Shaping a minibinder for a RiboL-PSP-HEPN protein

A leucine sits at the centre of this site, on a helix lined with acidic side chains. The target is a RiboL-PSP-HEPN domain-containing protein from Alphaproteobacteria, possibly a single domain of it, and the binder is a helical protein of 80 residues. Every structure and every effect on binding described here is computed, and none is measured.

Target: MKYFDVIEASYLATDIALSERQAADESSPLEIDGSPPAVTAQYVNERAYFVLLVAQFEDLVNNAVNVQIDRGREASDWRTRELWGAVVPRTKRIQDIPFKLRLALLIDRQRVEYRDACGLYDARNLIAHGVLDGPLSIQTAINQLRAVASLIQEVP

Starting binder: GSEEYKKLLDILKKFAEKLPNDKRWNVVIVHRVVAEAKRKGLTSKELVGKMDEEEKEALDFVLENNKEFRDLFLKQLEKE

The binder's second helix makes most of the starting interface. Its Asn21, Arg24, Trp25 and Val28 surround the target's Leu12, while its Lys13 and Arg32 form salt bridges to the target's Glu20 and Asp15. Each step edits the binder and is compared with the reference, the best design up to that point.

Problem 1. What do L9S and K13E in the first helix do alongside N21Q and R32V in the second?

Solution. The variant is expected to be a much weaker binder. It has no dependable pose, so only the old contacts can guide us. Both salt bridges lose their positive partner, and binder Glu13 would face the like-charged target Glu20. Binder Asn21 hydrogen-bonds to the target's Glu8 and Asp5 backbone, a fit that the longer glutamine may spoil.

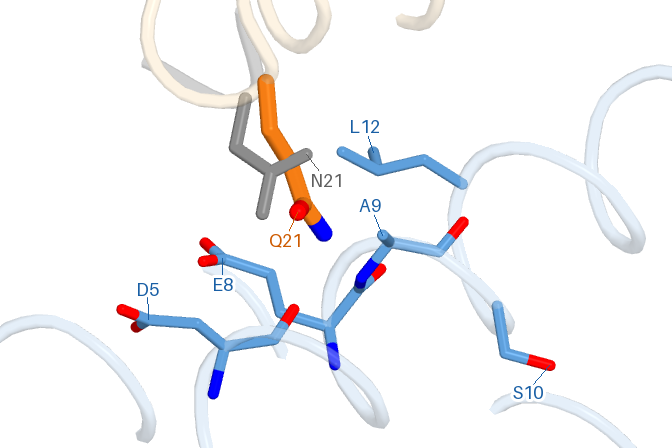
N21Q overlaid on the earlier pose near target Asp5, Glu8 and Leu12, with the old side chain gray, the new one orange and the target blue. These views use one predicted model apiece and draw its polar contacts as dashes; the text counts only contacts that most of the models share.

Problem 2. How does the second helix respond to N21R, W25F, K38E and R39Y?

Solution. These edits are predicted to be severely damaging, and the model cannot place the binder reliably. Binder Trp25 lies against the target's Tyr11, Leu12, Gln139 and Ile142 and hydrogen-bonds to Glu8. Phenylalanine is smaller and lacks the ring NH for that bond, though the other edits may share the blame.

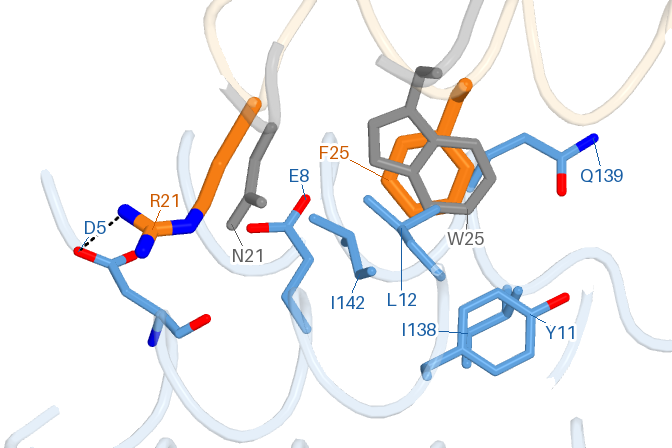
W25F and N21R with target Glu8, Tyr11, Leu12 and Ile142.

Problem 3. What follows from A16L in the first helix with K38Y in the second?

Solution. A weaker binder is expected, with an uncertain pose. Binder Ala16 only grazes target Ile16, so leucine may lack room. Tyrosine also removes the amine of binder Lys38, a residue that hydrogen-bonds to the backbone of target Ala23.

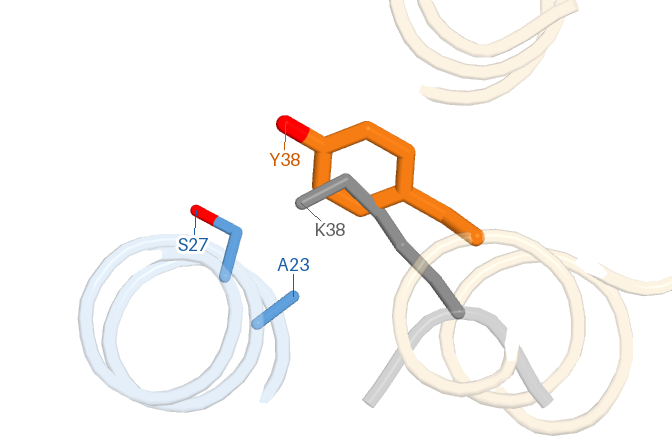
K38Y beside target Ala23 and Ser27.

Problem 4. What happens when K13Y accompanies W25F?

Solution. The pair is predicted to be very damaging. No clear pose emerges, but tyrosine cannot reproduce the salt bridge from binder Lys13 to target Glu20, and phenylalanine again lacks tryptophan's hydrogen-bond donor. Either loss could matter.

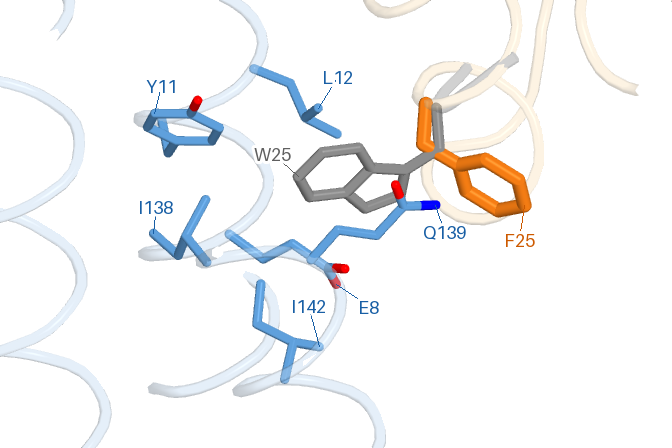
W25F overlaid on the earlier pose among target Glu8, Tyr11, Leu12 and Ile142.

Problem 5. How do K38R and R39M, late in the second helix, affect the design?

Solution. They are predicted to be tolerated, with essentially no change. Binder Arg38 keeps the backbone hydrogen bond to target Ala23 and also rests against that residue. Binder Met39 settles on target Gln22, where the arginine only brushed Ser28. This edge seems to accept long, flexible side chains, but the starting design remains the reference.

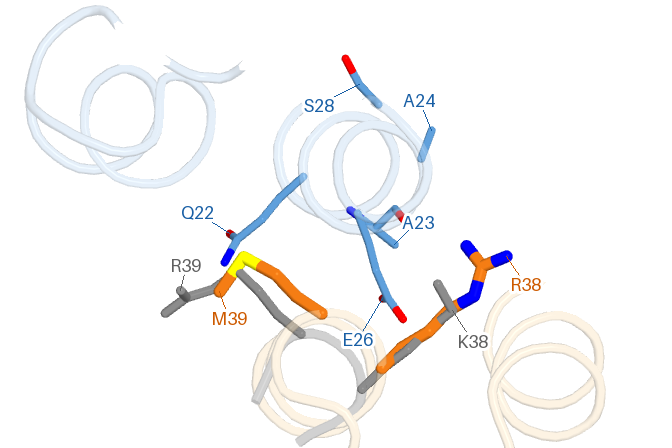
K38R and R39M near target Gln22, Ala23 and Ser28.

Problem 6. What comes of N21F, R24L and R32M, all in the second helix?

Solution. Binding is expected to be far weaker, and the pose becomes unreliable. The new side chains cannot supply the hydrogen bonds of binder Asn21 or the salt bridge of Arg32. Leucine could in principle replace binder Arg24 against target Leu12, but stripping polar groups probably suits this acidic surface poorly.

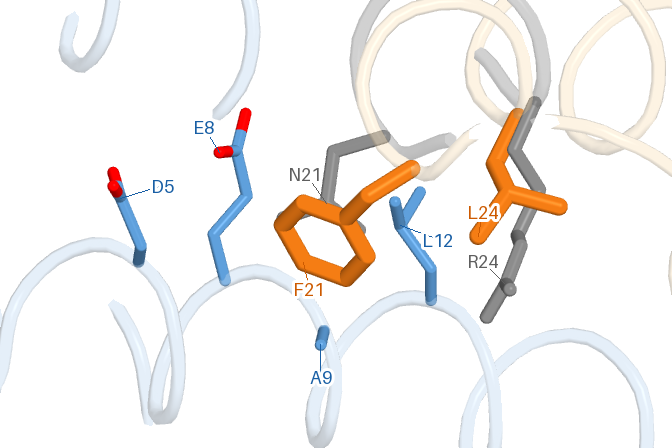
N21F and R24L overlaid on the earlier pose by target Asp5, Glu8 and Leu12.

Problem 7. What is the effect of W25S with R39E?

Solution. The prediction is heavy damage, with no settled pose. Serine is too small to span the target's Tyr11, Leu12 and Ile142 as tryptophan does. That seems the likelier cause, since binder Arg39 hardly meets the target, although reversing its charge may contribute.

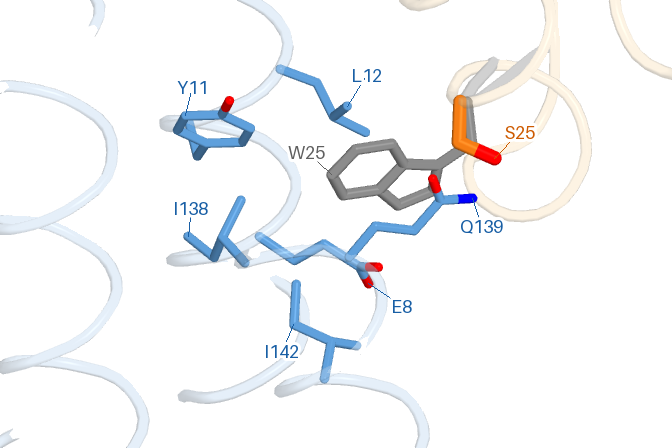
W25S overlaid on the earlier pose with target Tyr11, Leu12 and Ile142.

Problem 8. How does the design fare with W25V, V28Y and A35S along the second helix?

Solution. It is expected to bind much more weakly, and its placement is uncertain. Valine gives up the broad ring at binder position 25. Tyrosine may crowd the target's Leu12 and Ile16, where binder Val28 fits, and serine alters a light contact with target Ser19 and Ala23.

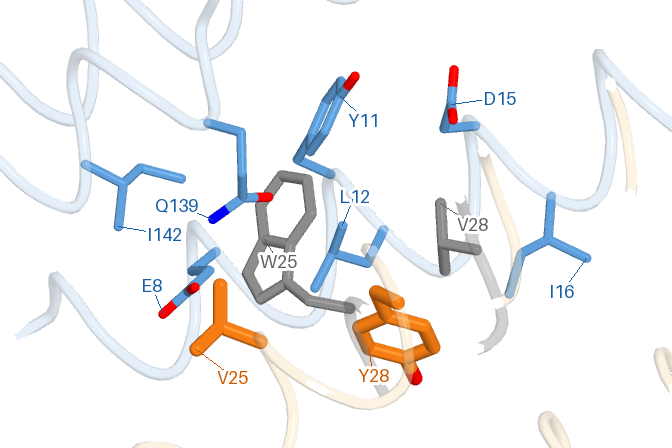
W25V and V28Y with target Tyr11, Leu12 and Ile16.

Problem 9. What do two histidines, K13H and A35H, bring?

Solution. They are predicted to be strongly damaging, leaving no trustworthy pose. Histidine is shorter than lysine and mostly neutral, so it is probably a poor partner for target Glu20. At binder position 35, its ring may be too large beside target Ser19.

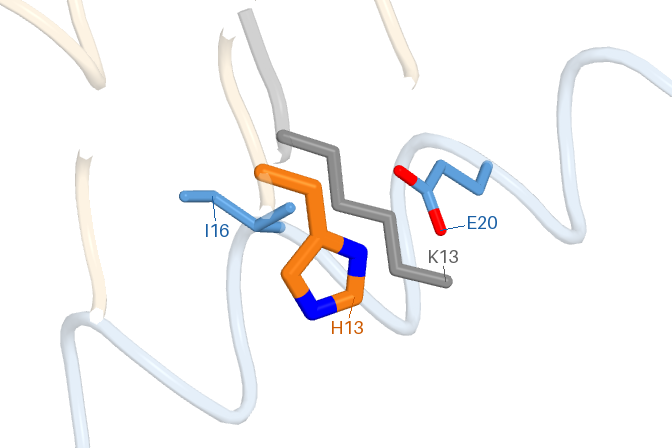
K13H next to target Ile16 and Glu20.

Problem 10. What results from N21D with K38V?

Solution. A far weaker binder is expected, without a convincing pose. Aspartate keeps the shape of binder Asn21 but replaces its hydrogen-bond donor with a negative charge near target Asp5 and Glu8. Valine's side chain, meanwhile, cannot bond to the backbone of target Ala23.

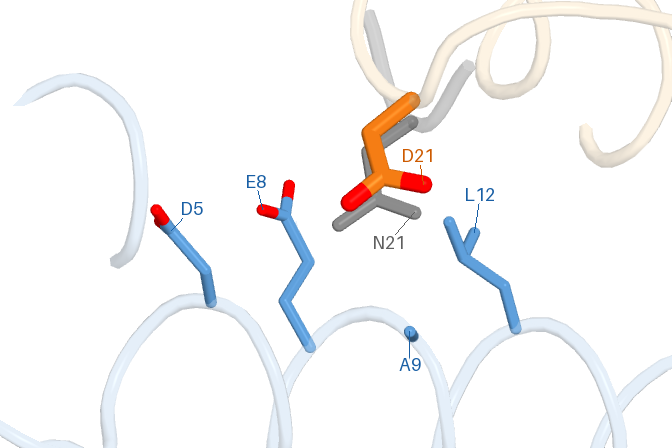
N21D beside target Asp5, Glu8 and Ala9.

Problem 11. How does the combination L9I, N21H, K38R and R39T perform?

Solution. Severe damage is predicted, and the pose is unresolved. K38R appears harmless in step 5, and binder Leu9 and Arg39 make only glancing contacts. Suspicion therefore falls on N21H, whose ring may not match asparagine's hydrogen bonds to target Asp5 and Glu8.

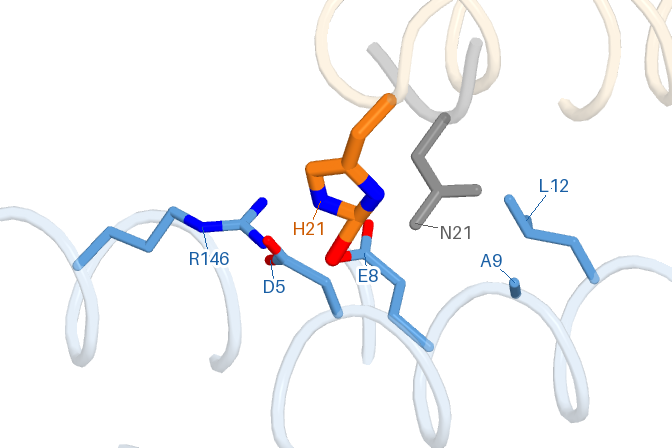
N21H near target Asp5, Glu8 and Leu12.

Problem 12. What do F15W and K18E in the first helix, R24K in the second and S44F in the third do together?

Solution. The variant is expected to be a stronger binder and becomes the reference. Binder Lys24 lies on target Leu12 as arginine did, and the other edited positions make no lasting target contact. Elsewhere, binder Val28 gains contact with target Asp15, and binder Glu36 hydrogen-bonds to target Gln22. The helix may sit slightly differently, but no single edit can take the credit.

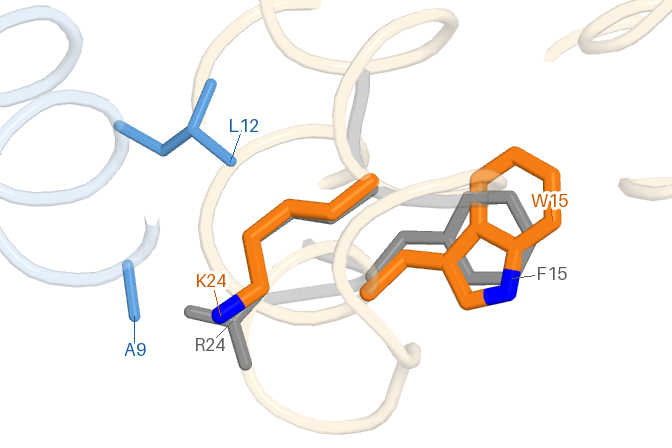
R24K and F15W, with target Ala9 and Leu12.

Problem 13. What happens to this reference with W25Q and V28A?

Solution. The edits are predicted to be very damaging. Binder Gln25 touches target Leu12 and hydrogen-bonds to Gln139, but loses Tyr11, Ile142 and the bond to Glu8. Binder Ala28 keeps target Ile16 while losing Leu12 and Asp15, and the bond from binder Glu36 to target Gln22 disappears. A new salt bridge from binder Arg32 to target Glu46 apparently cannot make up for the thinner hydrophobic packing.

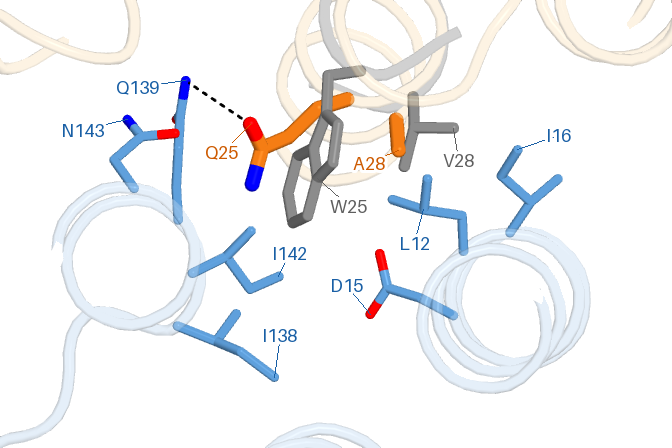
W25Q and V28A with target Leu12, Ile16, Gln139 and Ile142.

Problem 14. How do R32E, A35Y and R39F change the outlook?

Solution. Much weaker binding is expected, with no firm pose. In the reference, binder Arg32 hydrogen-bonds to target Tyr11 and pairs with Asp15, which would repel glutamate. The new rings may also be awkward where binder Ala35 meets target Ser19 and binder Arg39 meets target Gln22.

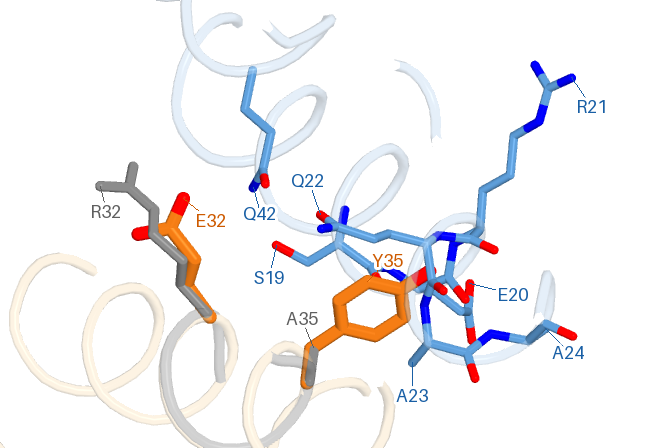
R32E and A35Y overlaid on the earlier pose near target Ser19, Gln22 and Gln42.

Problem 15. What does A16S do in company with V28F?

Solution. The two are predicted to be highly damaging, and the binder has no reliable placement. Phenylalanine may overfill the space that binder Val28 occupies against target Leu12, Asp15 and Ile16. Serine also puts a polar group beside the target's hydrophobic Ile16.

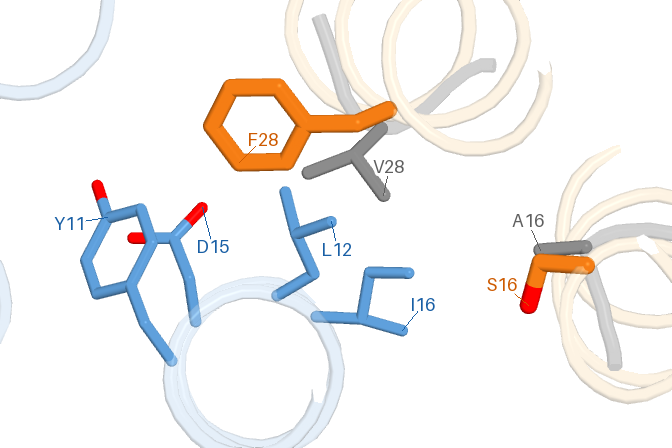
V28F and A16S with target Leu12, Asp15 and Ile16.

Problem 16. What is the result of K13R, A16L and K24M?

Solution. This is expected to be a far weaker binder, of uncertain pose. Arginine preserves the charge facing target Glu20, so charge at binder position 13 is not sufficient here. Leucine may crowd target Ile16, as suspected in step 3, and methionine removes a positive charge from the side chain lying on target Leu12.

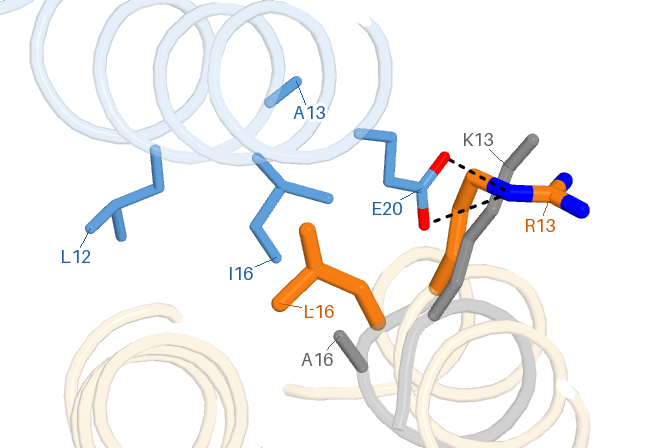
K13R and A16L near target Leu12, Ile16 and Glu20.

Problem 17. What about G1S at the binder's N-terminus with E55Q in its fourth helix?

Solution. They are predicted to be advantageous and are carried forward. Neither position holds a target contact, though binder Lys38 now leans on target Ala23. Shedding a negative charge might help with an acidic partner, but the contacts do not establish a cause.

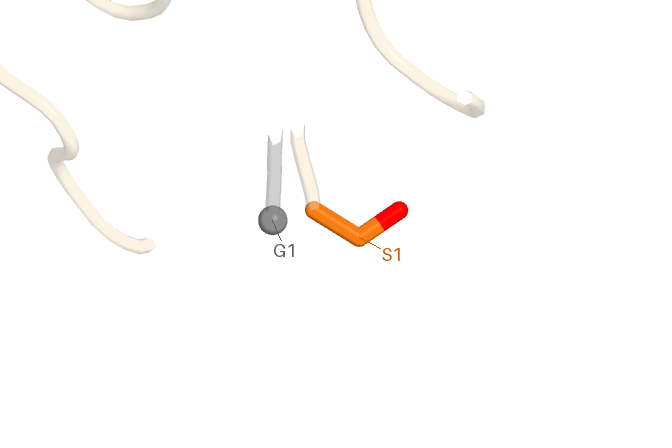
G1S, with no target residue close enough to draw.

Problem 18. How do E3K, V33A and R70K, in the first, second and fifth helices, play out?

Solution. A stronger binder is expected, and it becomes the reference. None of these positions steadily touches the target, and binder Lys38 loses its new packing on target Ala23. The contacts leave this gain unexplained.

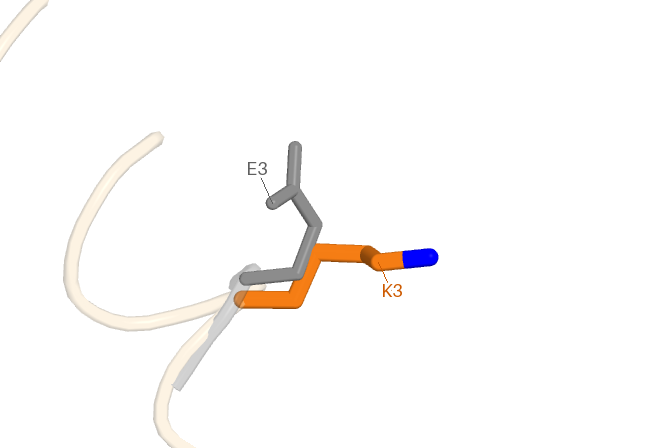
E3K, with no target residue near enough to show.

The design from step 18 is the best overall, expected to be a much stronger binder than the start and modelled with a confident interface. It carries G1S, E3K, F15W, K18E, R24K, V33A, S44F, E55Q and R70K.

Final binder: SSKEYKKLLDILKKWAEELPNDKKWNVVIVHRAVAEAKRKGLTFKELVGKMDEEQKEALDFVLENNKEFKDLFLKQLEKE

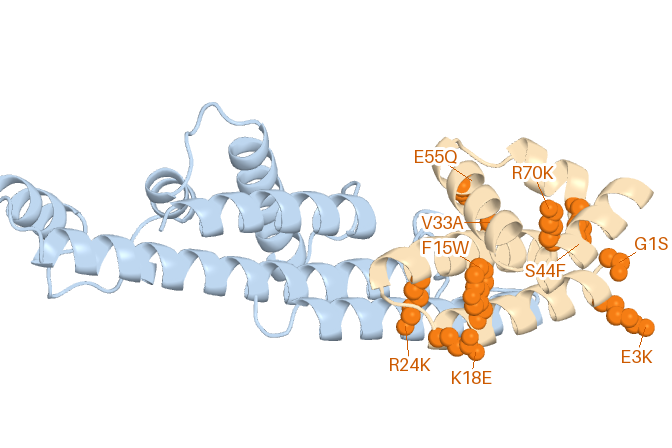
The final complex, with the target pale blue, the binder pale orange and side chains that differ from the start as orange spheres.

The predictions favor keeping the interface core and refining around it, although no edit is tested alone. On the binder, that core is a broad ring with a hydrogen-bond donor, Trp25, against target Glu8, Tyr11, Leu12 and Ile142; a small neutral amide, Asn21, by target Asp5 and Glu8; and a compact hydrophobe, Val28, on target Leu12 and Ile16. Binder His31, never edited, covers target Ile16, Ser19 and Glu20.

Around the core, the predictions favor alanine at binder positions 16 and 35 and long basic side chains at 13, 24, 32 and 38. Reach may matter as well as charge, because in the final model binder Lys13 and Arg32 pack on target Ile16 and Gln42 without their starting salt bridges. What they disfavor is shrinking binder Trp25, replacing Asn21, putting rings at positions 28 or 35, and pointing acidic side chains at the target's acidic helix.